Scientist: The target is RNA polymerase sigma-70 factor (ECF subfamily) from Thalassotalea, possibly just one domain of it.

Target sequence: MEQAKIDLLVIEMQQGSEAAFKEIFDYFQPSLVRFSYKVCCNEQMAKDAVQNSWLKVTKSIGKLKDPRAFKSWLYQMVRWQSIDLVKKAANDPLEFTEQDASSVSQHTGVEEMQSSLLALINLLPEIDRQAIYLFYLEEMKIKEIATILSTPEGTIKSRLNRARNMLKVKIEQLGE

Starting minibinder: MSYVEKRAKEVEEAREELRKKLDSAKPKSEKEEKRIRKLKKVLEFAIESQKEADENYSPNSLRILELILKIALDIMEED

Computed backbone of the complex, before any changes:
């Protein structure tokens, strides 16, 4: 979906259009759940965080001054809701055991490499891990990432570079 | 197009971009030659892994391959 169409749909959502909301929802929902999962590490918690985010968005979309900032604002809301649920779950550790496995099937070399990369990603600081995901897999600009993570652009650039260099070492080991 | 098909297309596009850069690479040092060799192995791994991921309909595996390939592209561009 082109950015100009997203901006128009956001303006229509601000005016109360349910049809515009549905188009925006259908477009963003899958990527928001995937992003929330990177914050929560739990599928149901991610779905709950995204649902909570949509409820807040519909109540506060009229306060968004610039429709062009909607995507960053929406992802920021999802991150906030995700962190909140993670904090609440820390008081109930019995639900922690339902973390998804992301391993590929029976190919030992593939499974070992993916497990090593996932382990390294999980060792990154939270901000670095989220910056890597937003930059490479959501193809967001540094400015958007800075907004989503509530972190200055210069800091995002340096954290991304550091995290990338750590991941490069692992990827080059794969080629050996 | 389904989510899995979109992810597979993203992986294929990243693979093709890496292949083109590796085919046209002109290393100027032993270090660069070694880097190119390692990245060619990463590309071979990604091709084999995508066949397996496509057969198993594994979108998480496709996302991991996408990340690996995009970082490999950044490694190519450091020169």
């Amino acid at each position: 979906m082109e950015q100009a169409k997203i901006d128009l749909l956001v303006i229509e959502m601000q005016q109360g259009s349910e049809a515009a909301f549905k188009e925006i929802f259908d477009y963003f929902q899958p990527s928001l759940v995937r992003f929330s999962y990177k914050v929560c590490c739990n599928e149901q918690m991610a779905k709950d965080a995204v649902q909570n985010s949509w409820l807040k968005v519909t109540k506060s979309i009229g306060k968004l001054k610039d429709p062009r900032a909607f995507k960053s604002w929406l992802y920021q809301m999802v991150r906030w809701q995700s962190i909140d649920l993670v904090k609440k779950a820390a008081n109930d550790p019995l639900e922690f055991t339902e973390q998804d496995a992301s391993s590929v099937s029976q190919h030992t070399g593939v499974e070992e490499m993916q497990s090593s990369l996932l382990a390294l990603i999980n060792l990154l600081p939270e901000i670095d891990r989220q910056a890597i995901y937003l930059f490479y897999l959501e193809e967001m600009k540094i400015k958007e990432i800075a907004t989503i993570l509530s972190t200055p652009e210069g800091t995002i650039k340096s954290r991304l570079n550091r995290a990338r260099n750590m991941l490069k070492v692992k990827i080059e080991q794969l080629g050996e | 197009m389904s989510y899995v098909e979109k992810r597979a297309k993203e992986v294929e596009e990243a693979r093709e971009e890496l292949r083109k850069k590796l085919d046209s690479a002109k290393p100027k040092s032993e270090k660069e030659e070694k880097r190119i060799r390692k990245l060619k192995k990463v590309l071979e791994f990604a091709i084999e892994s995508q066949k397996e991921a496509d057969e198993n309909y594994s979108p998480n595996s496709l996302r991991i391959l996408e990340l690996i390939l995009k970082i490999a592209l950044d490694i190519m561009e450091e020169d």

Colleague: All structures and binding outcomes here are computed, not measured.

Scientist: What is the expected effect of R35N+D74E+E78F?

Colleague: Binder R35, in helix 2, grazes target E172. D74, in helix 3, hydrogen-bonds to target Y136 and pairs with R164, while loop residue E78 pairs with target K168. The variant is expected to diminish binding, and has no reliable pose. F78 cannot form a salt bridge, and the longer E74 may misplace its charge.

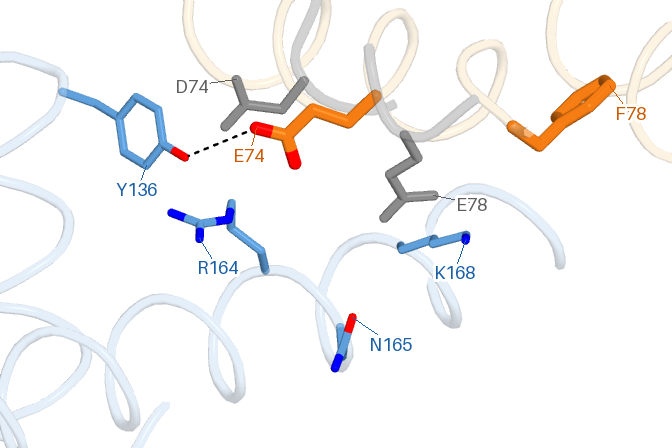
D74E and E78F near target Y136, R164 and K168, with old side chains gray, new ones orange and target residues blue. In every panel, a dashed line is a polar contact in that particular model; some don't hold up in repeat predictions, and the text doesn't count them.

Scientist: Is K38R+E52K+I75V a gain or a loss?

Colleague: In binder helix 2, K38 rests on target E172 and E52 skims V104 to Q106. Binder I75 lies against target K168. The prediction is a wash. R38 adds a salt bridge to E172 and V75 keeps its contact, but the starting design remains the parent sequence.

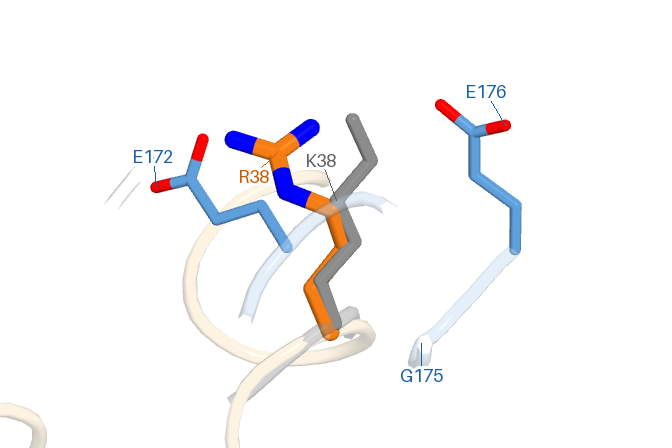
K38R near target E172, G175 and E176.

Scientist: What would you anticipate from F45Y+L65H+K70Y?

Colleague: Binder F45, in helix 2, touches target V110 and M113. In helix 3, L65 has no steady partner, while K70 hydrogen-bonds to the backbone of target Y136 and pairs with E139. I anticipate a decline, with no dependable pose. Removing K70's charge or making the other two sites more polar could be responsible.

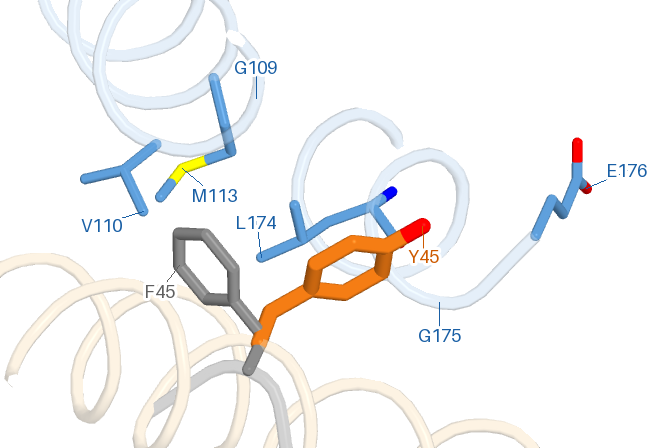
F45Y overlaid on the parent pose near target V110 and M113.

Scientist: Verdict on R35H+I75N+E78A?

Colleague: Binder R35 brushes target E172, and I75 and E78 both meet target K168. Predicted to be detrimental. The placement is uncertain, but the variant may lose both hydrophobic and charged contact with that lysine.

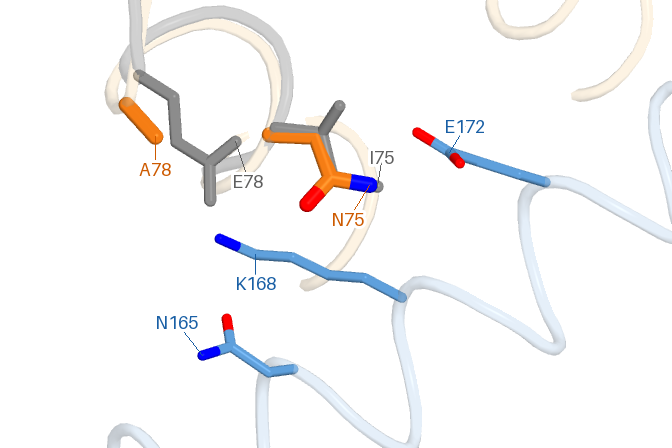
I75N and E78A overlaid on the parent pose near target K168.

Scientist: What should K41M+L67M+I75Q do?

Colleague: Binder K41, in helix 2, grazes target G175. L67, in helix 3, nestles among target I132, Y136 and L137, and I75 meets K168. Binding is expected to weaken, and no clear pose emerges. Glutamine may be too polar at 75, or methionine too flexible at 67.

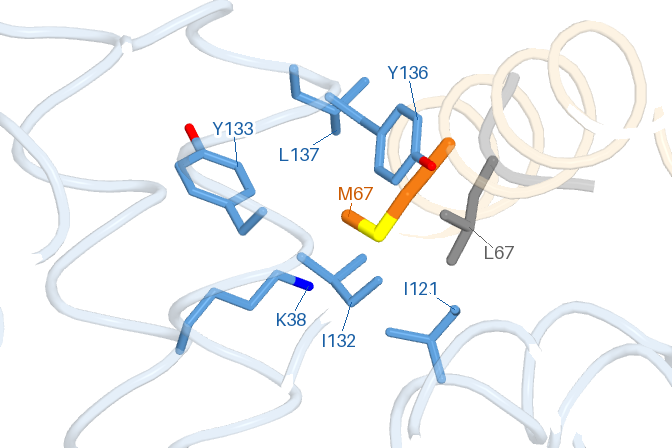
L67M among target I132, Y136 and L137.

Scientist: Does R35N+E52D+K70Q gain or lose?

Colleague: Binder R35 and E52 make only glancing contacts, while K70 engages target Y136 and E139. Seemingly a loss, as modelled. Without a trustworthy pose, I can only suspect the missing positive charges at 35 and 70.

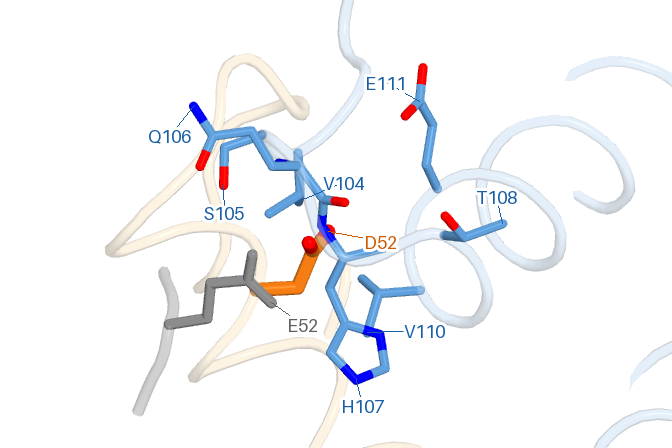
E52D overlaid on the parent pose near target V104, S105 and Q106.

Scientist: And if you tried K70A+I75T?

Colleague: Binder K70 lies along target Y136, and I75 along K168. A decline is predicted, with no settled pose. Both substitutions remove hydrocarbon surface, and alanine also gives up the salt bridge to target E139.

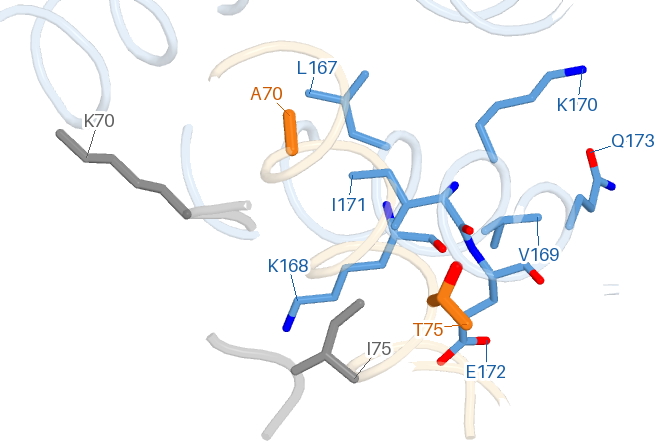
K70A and I75T overlaid on the parent pose, with target L167, K168 and I171.

Scientist: Your verdict on F45I+I71Q?

Colleague: Binder F45 contacts target V110 and M113, and I71, in helix 3, sits against target Y136 and L167. Detrimental, by prediction. The pose is unresolved, but glutamine plausibly puts an unsatisfied amide into a hydrophobic patch.

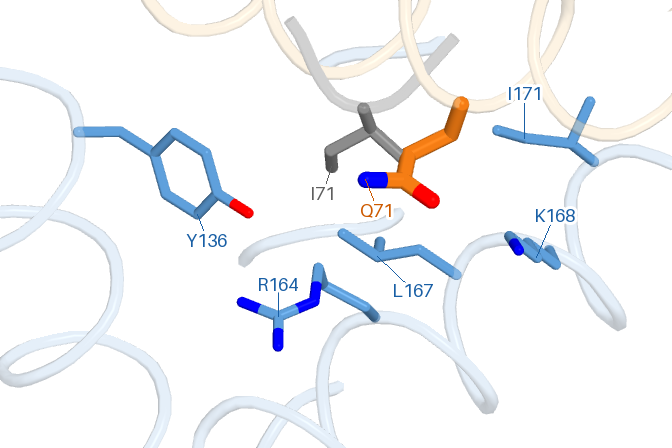
I71Q near target Y136 and L167.

Scientist: What effect is expected of I71Y+E78R?

Colleague: Binder I71 fits against target Y136 and L167, and E78 pairs with K168. It should diminish predicted binding, leaving no convincing pose. Tyrosine may be too bulky, and arginine would bring a like charge toward K168.

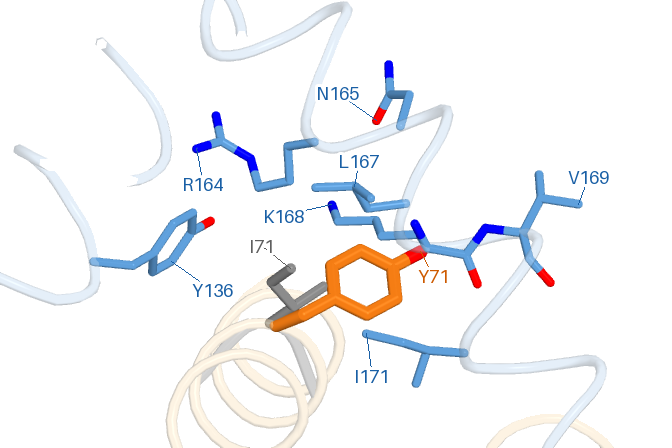
I71Y overlaid on the parent pose near target Y136 and L167.

Scientist: Gain or loss for L67A+I68R+E78D?

Colleague: Binder L67 covers target I132, Y136 and L137, neighbouring I68 touches L117, and E78 reaches K168. A predicted loss, with uncertain placement. Alanine probably leaves a gap, while arginine forces charge against a hydrophobic surface.

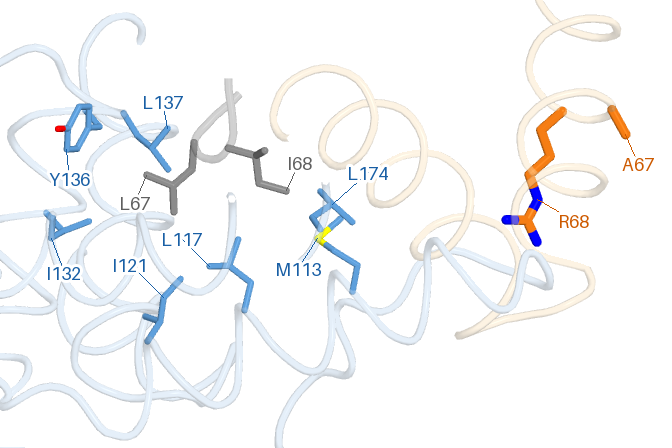
L67A and I68R overlaid on the parent pose near target L117, I132 and L137.

Scientist: What do you anticipate for F45M+D74P?

Colleague: Binder F45 leans on target V110 and M113, and D74 binds Y136 and R164. I expect a decline. No pose is reliable, though proline cannot make aspartate's polar contacts and may distort helix 3.

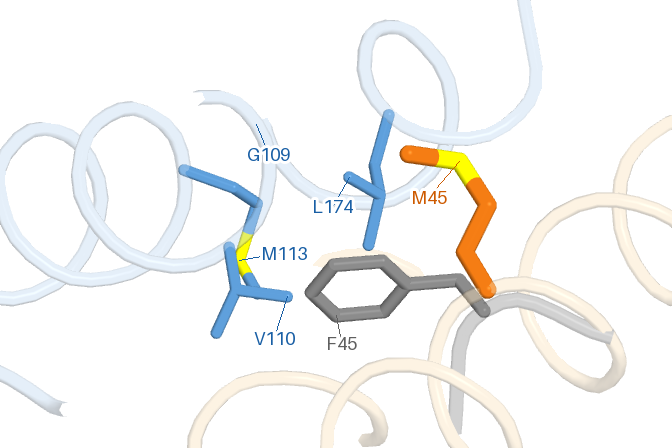
F45M overlaid on the parent pose near target V110 and M113.

Scientist: Verdict on N56K+L67E+K70Y?

Colleague: Binder N56, in helix 2, has no steady partner. L67 and K70 both touch target Y136. Computed to be detrimental, with no firm pose. Burying glutamate near target I132 and L137 is a likely cost.

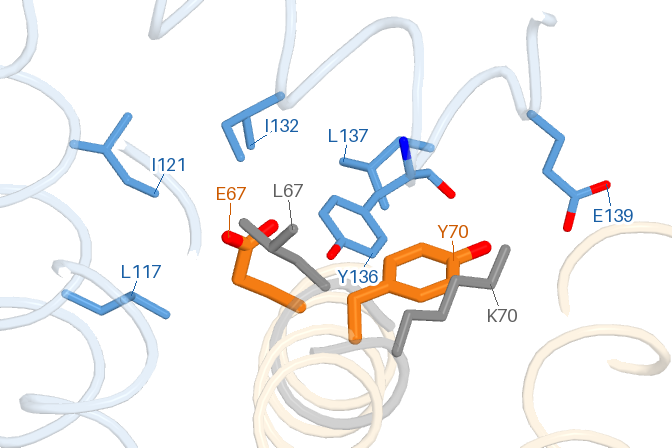
L67E and K70Y overlaid on the parent pose near target I132, Y136 and E139.

Scientist: Briefly, what should K41M+F45L do?

Colleague: Binder K41 skims target G175, and F45 meets V110 and M113. It is expected to have essentially no effect. The binder shifts and both new residues touch target L174, but binder K70 loses its hydrogen bond and salt bridge. These changes may cancel, and the parent sequence stays.

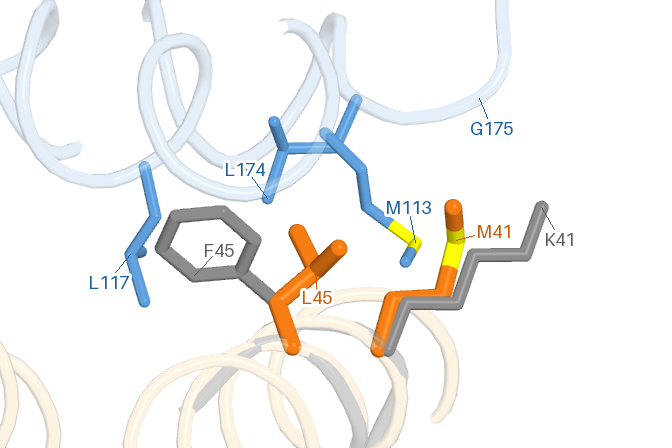
K41M and F45L near target M113 and L174, with the old binder overlaid on the new pose.

Scientist: Is F45W+R63M+E78S a gain or a loss?

Colleague: Binder F45 touches target V110 and M113, and E78 pairs with K168. R63, in helix 3, touches target L137 and pairs with E138, but sits near the positive R34. Seemingly a large gain in predicted binding, so this becomes the parent sequence. W45 keeps both contacts, adds target Q114 and hydrogen-bonds to the G109 backbone. M63 lies against target K38 and L137, and S78 hydrogen-bonds to K168. The larger ring and relief from repulsion may both help, though neither is isolated.

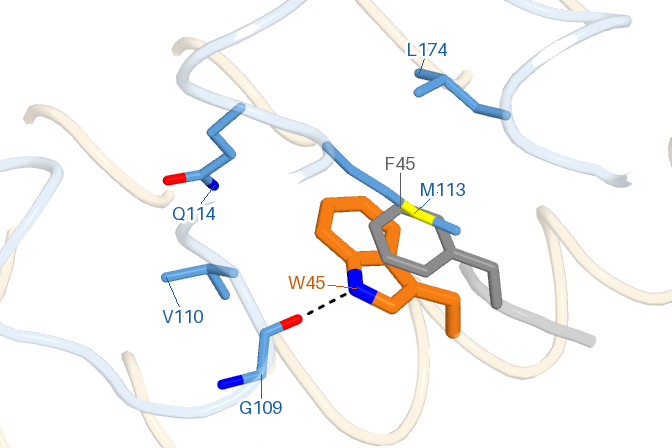
F45W near target G109, V110, M113 and Q114.

Scientist: What would you anticipate from M63F+L67I?

Colleague: Binder M63 touches target K38 and L137, and L67 now meets L117, Y136 and L137. A predicted decline. The pose shifts, with F63 on target Y133 and L137, and I67 on I132 and L137. Binder R35 approaches target K168, a like charge. The rigid ring may fit less well than methionine, but the substitutions are not separated.

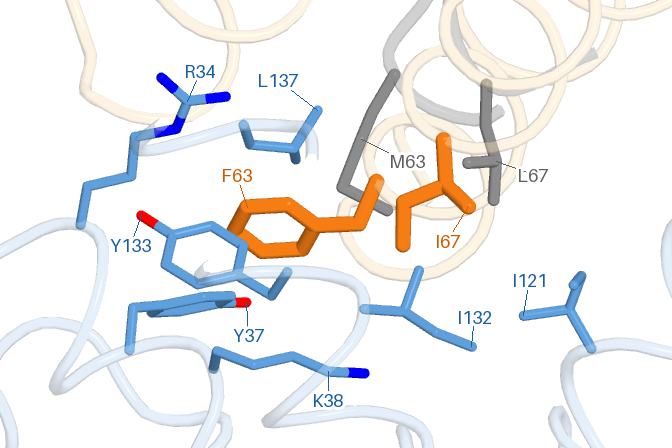
M63F and L67I near target I132, Y133 and L137.

Scientist: Verdict on A53G+I64M?

Colleague: Binder A53, in helix 2, has no steady partner, and I64, in helix 3, touches target Q114. Predicted to be strongly detrimental. The binder moves, M64 reaches target L118 and I121, and binder K38 loses a salt bridge to E176. The contacts don't explain so large a drop, though glycine may destabilize the helix.

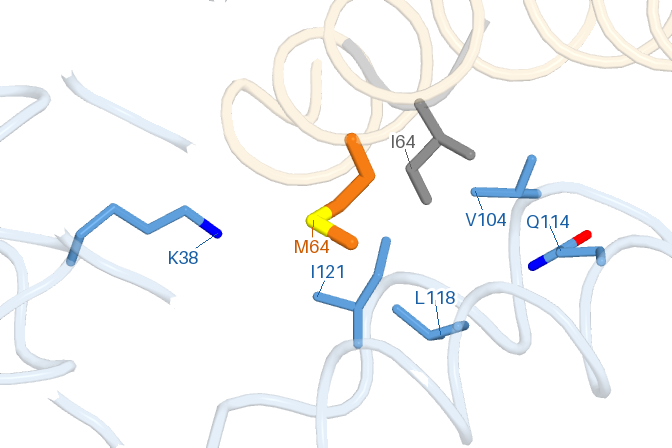
I64M near target Q114, L118 and I121.

Scientist: What is the expected effect of E10D+I64T?

Colleague: Binder E10, in helix 1, has no steady partner, and I64 rests on target Q114. It is expected to enhance binding, and becomes the parent sequence. In a shifted pose, D10 pairs with target R34, T64 touches L118 and I121, and binder Y3 moves from R34 to Y37 and E43. M64 reached the same two residues, so the difference may lie in threonine's smaller size, the new salt bridge or retaining A53.

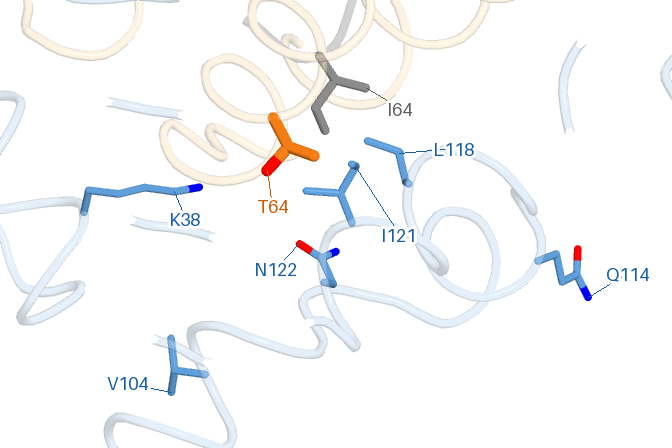
I64T near target L118, I121 and N122.

Scientist: Would Y3F+L67I be a gain or a loss?

Colleague: Binder Y3, in helix 1, touches target Y37 and E43, and L67 now contacts I132, Y136 and L137. A predicted gain, and it is carried forward. F3 adds target V33 and R34, while I67 trades Y136 for Y133. Binder T64 hydrogen-bonds to target N122, and binder K34 and K38 pair with E176. Losing the hydroxyl may let the ring settle closer. L67I also appeared in a losing variant, so it may depend on its neighbours or simply be tolerated.

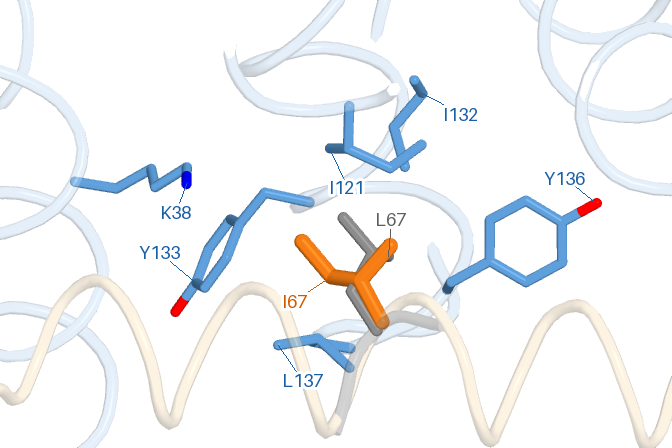
L67I near target I132, Y133, Y136 and L137.

Scientist: Which design is best overall?

Colleague: That last variant, Y3F+E10D+F45W+R63M+I64T+L67I+E78S relative to the start, is predicted to bind far better, with a confidently modelled interface.

Final sequence: MSFVEKRAKDVEEAREELRKKLDSAKPKSEKEEKRIRKLKKVLEWAIESQKEADENYSPNSLMTLEIILKIALDIMESD

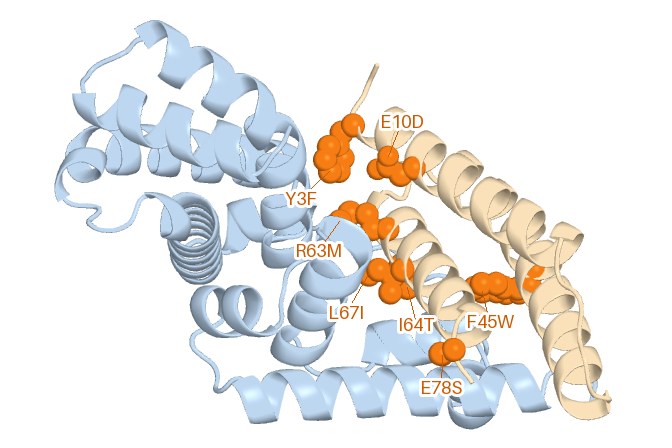
The final complex, with the target pale blue, the binder pale orange and substituted side chains as orange spheres.

Scientist: What does this target want from a binder?

Colleague: The predictions favor a hydrophobic face on helix 3. Binder I67, I68 and I71 cover target L117, I121, I132, Y136, L137 and L167, with flexible M63 beside Y133 and isoleucine or valine at 75 against K168. Aromatics suit binder positions 3, against target V33 and Y37, and 45, where tryptophan ends up on L117 and L118.

Around that core, they favor polar partners: binder D10 for target R34, T64 for N122, D74 for Y136 and R164, S78 for R164, and K34 and K38 for E176. Lysine at 70 also seems worth keeping.

They argue against charged or polar residues at 67, 68, 71 and 75, bulky rings at 63 and 71, and glycine or proline within the helices. These warnings are inferences, since every variant combines substitutions.